# Changing a nanobody against an RNA methyltransferase domain

The target is an RNA 2-O ribose methyltransferase substrate binding domain-containing protein from the Parcubacteria group.

Target sequence: MLEKSVLKHLTKLKLKKNRKEELEFVVEGLKGVNDALTSAMEVILVVIDGKLRDEKDFVDIIKKAENKGVAVTYCGRQDIDKIKDTETFSGILAVIAQRNSTLDNFDDGPIICLEDINDPGNLGTIIRTADWFGFKNILLSSDTVDVYNPKTVRSTMGSVFHLNFFKTANLFQTLEKIKKEYEYKLYALDLNGEDYKKIKSENKVVYIFGSESHGISPDIEKIVDKSYTIPGQGKAESLNVAVSAAIIMSHLS

Starting nanobody, the binder (numbered sequentially, like the target): QVQLQESGGGLVQAGGSLTLSCAVSGLTSSIYAMGWFRQAPGKEREFVAAIYVSIGVTYYTDSVKGRFTISRDNAKNTVFLQMNSLKPEDTAVYYCAARLTRYNYRISNPEDYDYWGQGTQVTVSS

Modelled complex:
């Protein structure tokens, strides 16, 4: 049975408001917790179903947490309904500190910019694809879905622990700053523009992907240096944004 | 201005107990973590114990596990270090520290703490 303060805290982290206030999030599952423990992120607590503590995979992950000096606690049957993220509790979760959401956290190199991506699955796929191709920096509009949404975290398959995120209150102003102060070029990916195959890989570029329904906002279009498209041959009106991002990132890597 | 004030230090016989306390004043934002560090003569400051204030999770260096307990007063910004079964090697100046900001670093790293107390001497005689 969990301590009352721990149980209360885990319940609070289910809500976006409280994740934002605490600057923490939860990952559920053996893979996700293992990825968190092998990352540079601060893991605050690992919670394990007490009935599973002697099973091989759980013994192994308990050892890993202990080797890193991370606290492990055990939940009981009466705790599970309050803490689980899915209908069936996977037997393990971890509380993890978020990284600061600032431009200063970005590494040198290209930036993937996402405007109004509101599906957690699409966001998670884009994050995982960015990790796969070595794109470290993800800039997000305020109306993009929360990176630390439980579905998004699951969809990244651990990649959420490897990338730098900045969710800006004002995307236009942030892009202006990046262009003027850091000397980046802004390339839009939309239905109009030059063939994407003409893009040359460059270190100081922001690649901007907009919503599937509205594309890139008009004020951002005015400050874009070049627009590129993925040419189609068929009847479909557009590609899924995660698929579009994957094609572009594959070409640039 | 945030200020931390330790109390409860002193001279004690080996095997004895002391309780250190740390009162925090001047806060303009909430505390994320509180820690105790110690420094023996000629040595670097080392981690002793810490608590994440909101969730209540505690951490200890190996040499004090089972002997020392960190706790806090929920109604006040006061943290305590109950030190039992004291040994001569526990002799040090004990510092209270507060972390208000968040980093992707370890709770045991003194460079991650924003505010420090003046320290209180603990001397354990054999």
């Amino acid at each position: 049975m969990l301590e009352k303060s721990v149980l209360k805290h885990l319940t609070k982290l289910k809500l976006k408001k409280n994740r934002k206030e605490e600057l923490e999030f939860v990952v559920e599952g053996l893979k996700g917790v293992n990825d968190a423990l092998t990352s540079a992120m601060e893991v605050i607590l690992v919670v394990i179903d007490g009935k599973l503590r002697d099973e091989k995979d759980f013994v192994d992950i308990i050892k890993k947490a202990e080797n890193k000096g991370v606290a492990v606690t055990y939940c009981g049957r009466q705790d599970i309904d309050k803490i689980k993220d899915t209908e069936t509790f996977s037997g393990i979760l971890a509380v993890i500190a978020q990284r600061n959401s600032t431009l200063d956290n970005f590494d040198d190199g290209p930036i993937i910019c996402l405007e109004d991506i509101n599906d957690p699955g699409n966001l998670g796929t884009i994050i995982r694809t960015a990790d796969w191709f070595g794109f470290k920096n993800i800039l997000l509009s305020s109306d993009t879905v929360d990176v630390y949404n439980p579905k998004t975290v699951r969809s990244t398959m651990g990649s959420v622990f490897h990338l730098n995120f900045f969710k800006t209150a004002n995307l236009f102003q942030t892009l202006e700053k990046i262009k003027k102060e850091y000397e980046y070029k802004l390339y839009a990916l939309d239905l109009n523009g030059e063939d994407y195959k003409k893009i040359k890989s460059e270190n100081k570029v922001v690649y901007i992907f907009g919503s599937e329904s509205h594309g890139i906002s008009p004020d951002i279009e005015k400050i874009v240096d070049k627009s590129y498209t993925i040419p189609g041959q068929g009847k479909a009106e557009s590609l899924n944004v995660a698929v579009s991002a994957a094609i572009i990132m594959s070409h640039l890597s | 201005q945030v200020q931390l004030q330790e109390s409860g230090g002193g001279l004690v016989q080996a095997g004895g107990s002391l309780t250190l306390s740390c009162a925090v004043s001047g806060l303009t934002s909430s505390i994320y973590a509180m820690g105790w560090f110690r420094q023996a003569p000629g040595k670097e400051r080392e981690f002793v114990a810490a608590i994440y204030v909101s969730i209540g999770v505690t951490y200890y260096t190996d040499s004090v596990k089972g002997r020392f307990t960190i706790s806090r007063d929920n109604a006040k910004n006061t943290v305590f270090l109950q030190m039992n079964s004291l040994k001569p090697e526990d002799t040090a100046v004990y510092y209270c520290a507060a972390r208000l900001t968040r980093y992707n670093y370890r709770i045991s790293n003194p460079e991650d703490y924003d505010y420090w107390g003046q320290g209180t001497q603990v001397t354990v005689s054999s």

Every structure and binding effect described here is predicted by computation rather than measured.

Trial 1. With Val57Phe in the binder's CDR2, predicted affinity is lower than for the starting design. The change replaces a compact branched side chain with a large aromatic ring. Neither design settles into a reliable position on the target, so no contact can explain the difference.

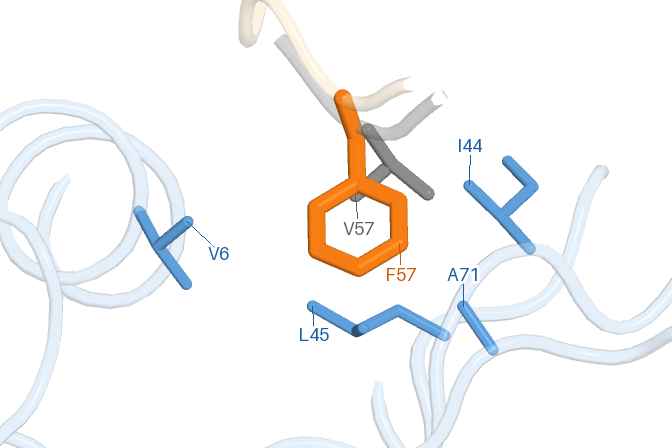
Val57Phe near target Val6, Ile44, Leu45 and Ala71, with the old side chain gray, the new one orange and the target's residues blue. Here and below, any dashes link polar atoms that lie close in one sampled model; the text follows the consensus of the predictions, so the two can differ.

Trial 2. Arg102Tyr, in CDR3, is expected to give a weaker binder than the starting design. It trades a flexible, positively charged side chain for a neutral ring. The binder's placement is uncertain both before and after, which leaves the cause open.

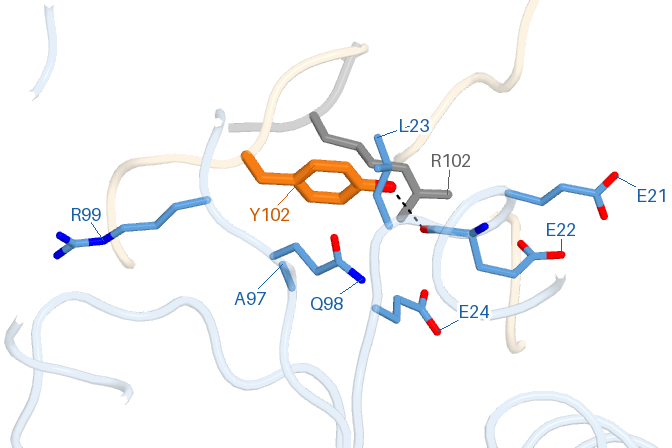
Arg102Tyr beside target residues including Glu22, Leu23 and Glu24.

Trial 3. Ser54His + Leu100Arg, in CDR2 and CDR3, has higher predicted affinity and becomes the best design so far. The binder now takes a defined position. Its His54 hydrogen-bonds to and packs against target His9 and Glu24, while its Arg100 has no lasting contact. Histidine reaches farther than serine and can both donate and accept hydrogen bonds, which may suit this polar site, but the two changes are not tested separately.

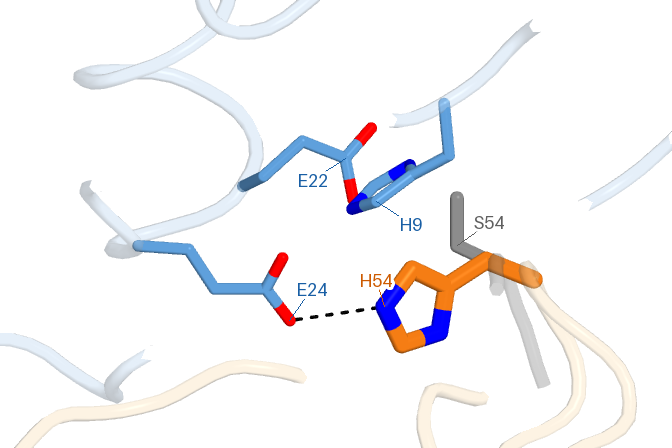
Ser54His with target His9, Glu22 and Glu24.

Trial 4. After Tyr52Ser in CDR2, predicted affinity is much lower. Binder Tyr52 hydrogen-bonds to target Glu42 and rests against target Ile44, whereas the variant has no dependable placement. Serine keeps a hydroxyl but lacks the ring, so it probably can neither reach the glutamate nor cover the isoleucine.

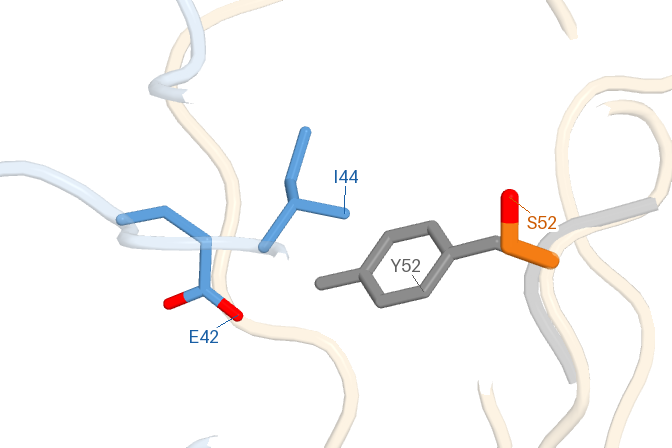
Tyr52Ser laid onto the earlier design's pose, with target Glu42 and Ile44.

Trial 5. The CDR3 variant Asn104His is expected to be a weaker binder. Binder Asn104 lies against target Arg99 and hydrogen-bonds to the backbone of target Asn100. With histidine, the complex is no longer modelled reliably. A backbone partner offers little freedom to adjust, so the bulkier ring may fit less well than the short amide.

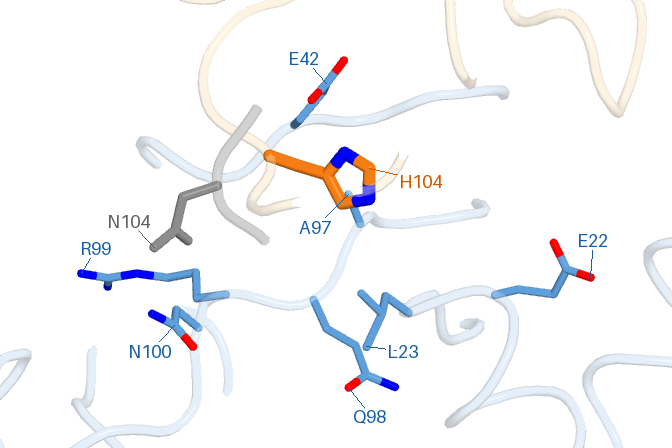
Asn104His with target residues including Gln98, Arg99 and Asn100.

Trial 6. For Tyr32Phe + Asn104Gln, in CDR1 and CDR3, predicted affinity is lower, and the binder's position becomes uncertain. Binder Tyr32 touches and hydrogen-bonds to target Glu24, and phenylalanine lacks the hydroxyl for that bond. Glutamine keeps the amide of binder Asn104 but adds a carbon, which could misalign it with the target backbone. Either change may be responsible.

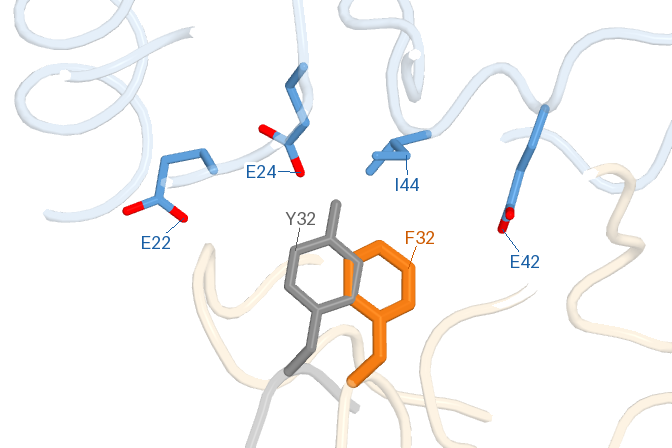
Tyr32Phe with target Glu22, Glu24, Glu42 and Ile44.

Trial 7. Thr101Lys + Tyr103Leu, both in CDR3, is expected to be a much stronger binder and is carried forward. Binder Thr101 only touches target Leu23. Lysine keeps that contact, packs against and forms a salt bridge with target Glu22, and hydrogen-bonds to the backbone of target Glu21. Binder Leu103 retains tyrosine's contacts with target Leu23, Gln98 and Arg99, but not Asn100.

Elsewhere, binder Lys65 gains a hydrogen bond to the backbone of target Glu66, and binder Tyr105 and Ile107 come to rest on target Glu42. A positive charge at the acidic patch is a plausible source of the gain, though neither change is isolated.

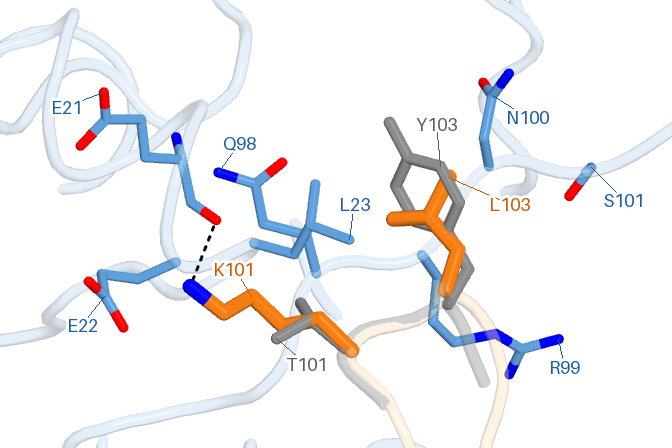
Thr101Lys + Tyr103Leu with target residues including Glu21, Glu22, Leu23, Gln98 and Arg99.

Trial 8. Predicted affinity is far lower with Tyr32Phe + Leu103Glu. Binder Phe32 loses the hydrogen bond to target Glu24 and only grazes that residue and target Ile44. Binder Glu103 stays against target Arg99 but leaves Leu23 and Gln98, and binder His54 loses both its hydrogen bonds. A carboxylate is probably a poor substitute for leucine next to a hydrophobic residue, although the missing hydroxyl may matter as well.

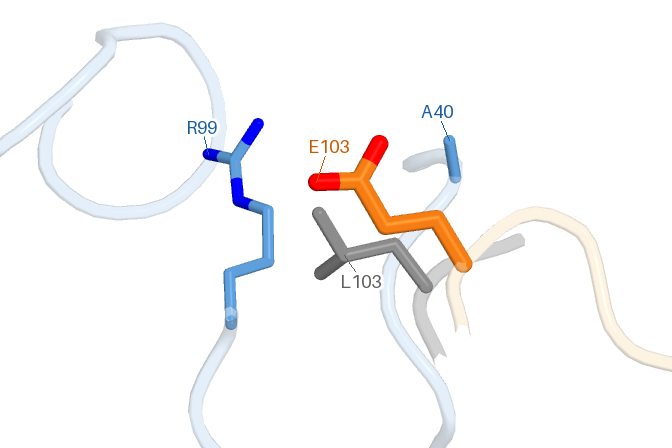
Leu103Glu, the old binder laid onto the new pose, with target Ala40 and Arg99.

Trial 9. Asn109Asp, in CDR3, leaves predicted affinity about the same and is not kept. Neither side chain stays in contact with the target, so the added negative charge presumably has little to attract or repel.

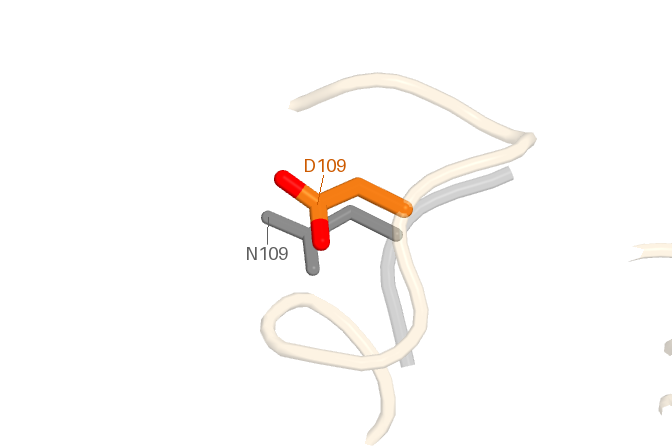
Asn109Asp, with no target residue close enough to be drawn.

Trial 10. Val57Ala is expected to make a stronger binder, and it joins the best design so far. Binder Val57 touches target Leu45, while the smaller alanine touches both Ile44 and Leu45. Binder Ile55 also gains contact with these two residues, though binder Asn104 no longer rests on target Arg99. Trimming the side chain may let CDR2 sit closer to this hydrophobic strand, which would also fit the result with phenylalanine in trial 1.

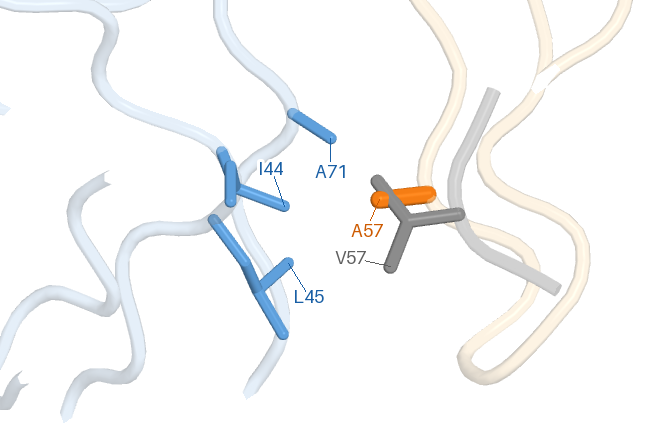
Val57Ala with target Ile44, Leu45 and Ala71.

Trial 11. With Glu111Arg in CDR3, predicted affinity is essentially unchanged, and the binder keeps its glutamate. Neither residue makes a persistent contact with the target. Even a charge reversal seems to matter little at this distance from the interface.

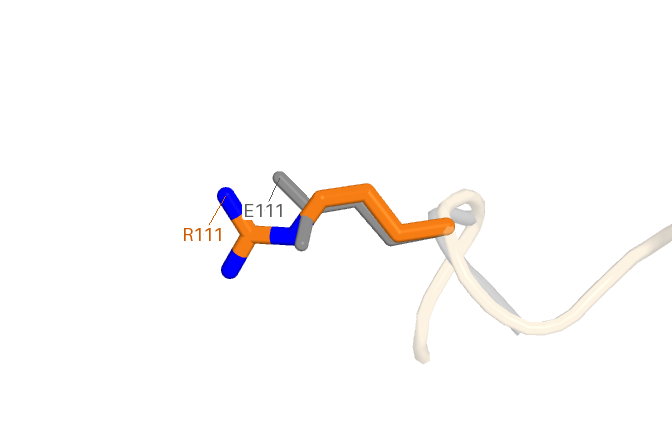
Glu111Arg, with no target residue close enough to be drawn.

Trial 12. Tyr32Lys is expected to be a far weaker binder. In place of tyrosine's hydrogen bond to target Glu24, lysine forms salt bridges with target Glu22 and Glu24 and a hydrogen bond to the Glu22 backbone. However, binder Lys101 loses its packing against target Glu22 and Leu23, and binder Ala57 loses target Ile44. The two lysines may compete for one acidic patch. New salt bridges need not help if they displace existing contacts.

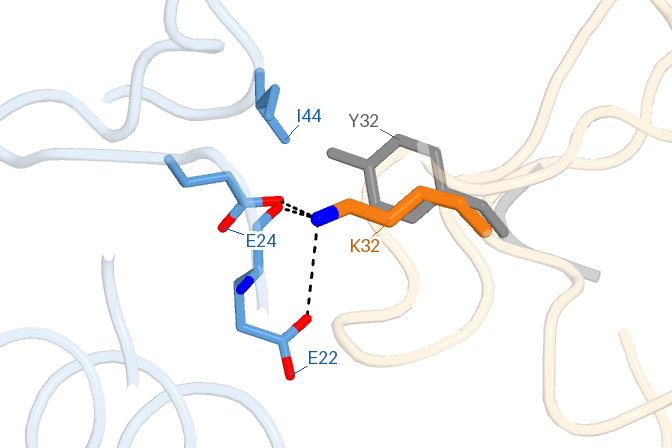
Tyr32Lys with target Glu22, Glu24 and Ile44.

Trial 13. Tyr52Thr + Ala57Leu gives much lower predicted affinity. In the best design so far, binder Tyr52 lies against target Ile44, and binder Ala57 against Ile44 and Leu45. The variant cannot be placed with confidence. Losing the ring at 52 and adding bulk at 57 could each disturb this patch, as earlier trials suggest, and their shares are unknown.

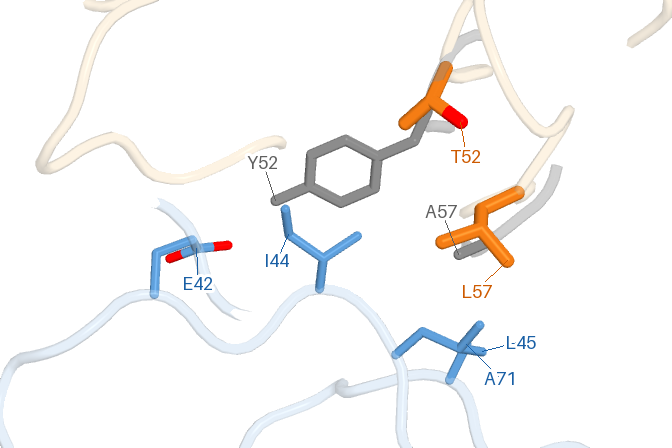
Tyr52Thr + Ala57Leu with target Glu42, Ile44, Leu45 and Ala71.

Trial 14. For Ala57Tyr, predicted affinity is again much lower. Alanine's snug contact with target Ile44 and Leu45 gives way to an uncertain placement of the whole binder. This single change supports the inference that binder position 57 has little room, since alanine fares better than valine and every variant with a larger residue fares worse.

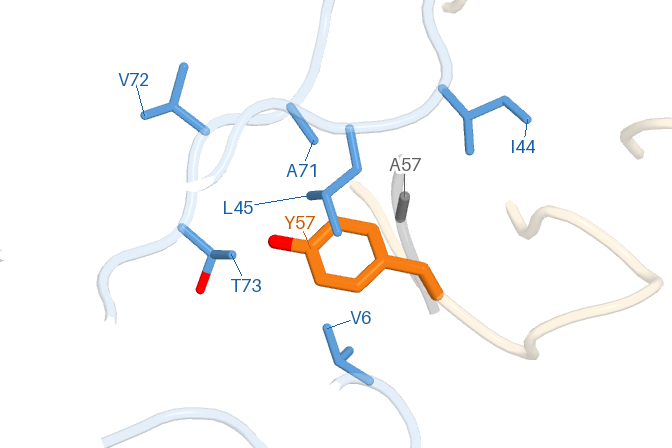
Ala57Tyr with target residues including Val6, Ile44, Leu45 and Ala71.

Trial 15. The CDR3 change Ile107Lys is expected to yield a much weaker binder. Binder Ile107 packs against target Glu42 and hydrogen-bonds to it through its own backbone. Lysine replaces these contacts with a salt bridge, while neighbouring binder Arg106 loses its salt bridge to the same glutamate. The change appears merely to move a charge pair, at the cost of the packing and the backbone bond.

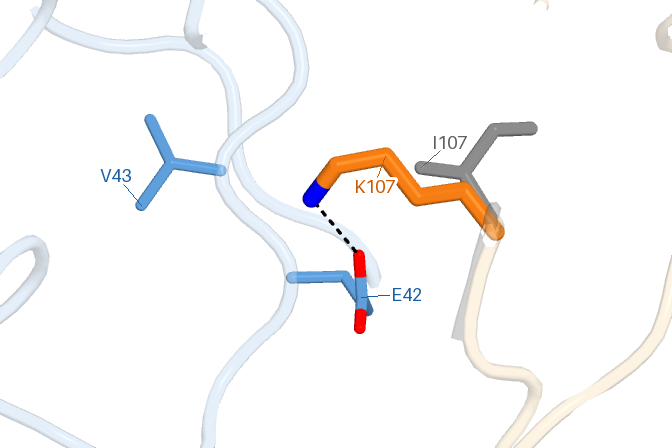
Ile107Lys with target Glu42 and Val43.

Trial 16. With Thr28Ile + Lys101Arg, in CDR1 and CDR3, predicted affinity is lower. Binder position 28 has no stable target contact with either residue. Binder Arg101 keeps the salt bridge to target Glu22 and the packing on Glu22 and Leu23, but its hydrogen bond moves from the backbone of target Glu21 to that of Glu22. Lysine's smaller tip may fit better, although the contacts differ little and an effect of Thr28Ile cannot be excluded.

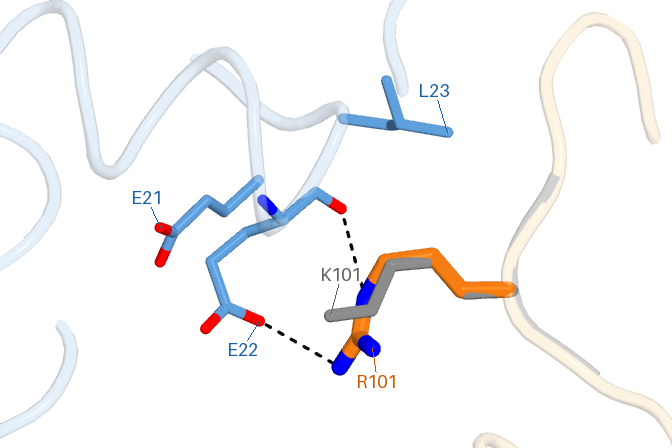
Lys101Arg with target Glu21, Glu22 and Leu23.

Trial 17. Arg99Leu + Arg102Lys, both in CDR3, is expected to be a stronger binder and is kept. Binder position 99 makes no sustained target contact before or after, and position 102 only brushes target Leu23 with either side chain. The contacts do not explain the gain, and it cannot be assigned to one change.

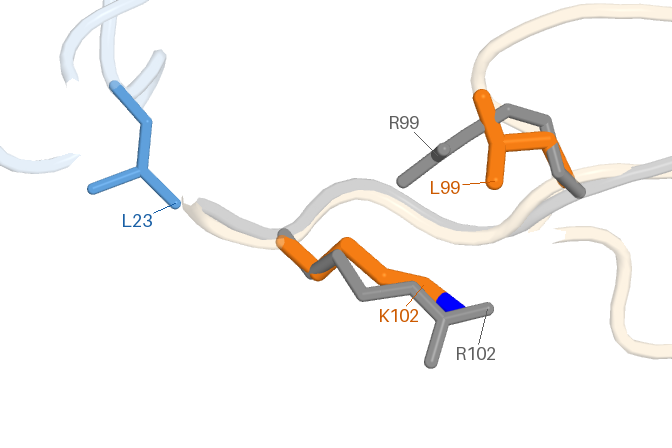
Arg99Leu + Arg102Lys with target Leu23.

The best design overall carries Ser54His + Val57Ala + Arg99Leu + Leu100Arg + Thr101Lys + Arg102Lys + Tyr103Leu. Its predicted affinity is much higher than that of the starting design, and its interface is modelled with confidence.

Final nanobody: QVQLQESGGGLVQAGGSLTLSCAVSGLTSSIYAMGWFRQAPGKEREFVAAIYVHIGATYYTDSVKGRFTISRDNAKNTVFLQMNSLKPEDTAVYYCAALRKKLNYRISNPEDYDYWGQGTQVTVSS

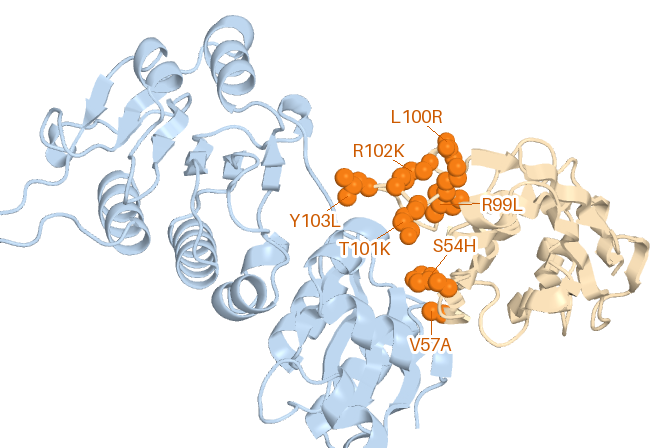
The whole final complex, with the target pale blue, the binder pale orange and the side chains that differ from the start as orange spheres.

At the target's acidic patch around Glu22 and Glu24, the predictions favor one lysine, at binder position 101, together with neutral hydrogen-bonding rings. Binder Tyr32 and His54 both bond to target Glu24, and His54 also reaches target His9. On the hydrophobic strand at target Ile44 and Leu45, they favor the ring of binder Tyr52, the aliphatic Ile55 and a very small residue at 57.

Along CDR3, the predictions favor leucine at 103 against target Leu23, Gln98 and Arg99, and the short amide of Asn104 at the backbone of target Asn100. Target Glu42 is served by a salt bridge from binder Arg106 and by packing from binder Tyr105 and Ile107. Binder Tyr59 against target Gly69 and Val70, and framework Lys65 at the backbone of target Glu66 and Asn67, complete the modelled interface, though neither is varied.

The predictions disfavor bulk at binder position 57, a small residue at 52, and lysines at 32 or 107, where the target's glutamates already have partners. Removing the hydroxyl at 32 and placing an acid at 103 also look unfavorable, though both are tested only in combination. Charge changes at 109 and 111, away from the target, make little predicted difference.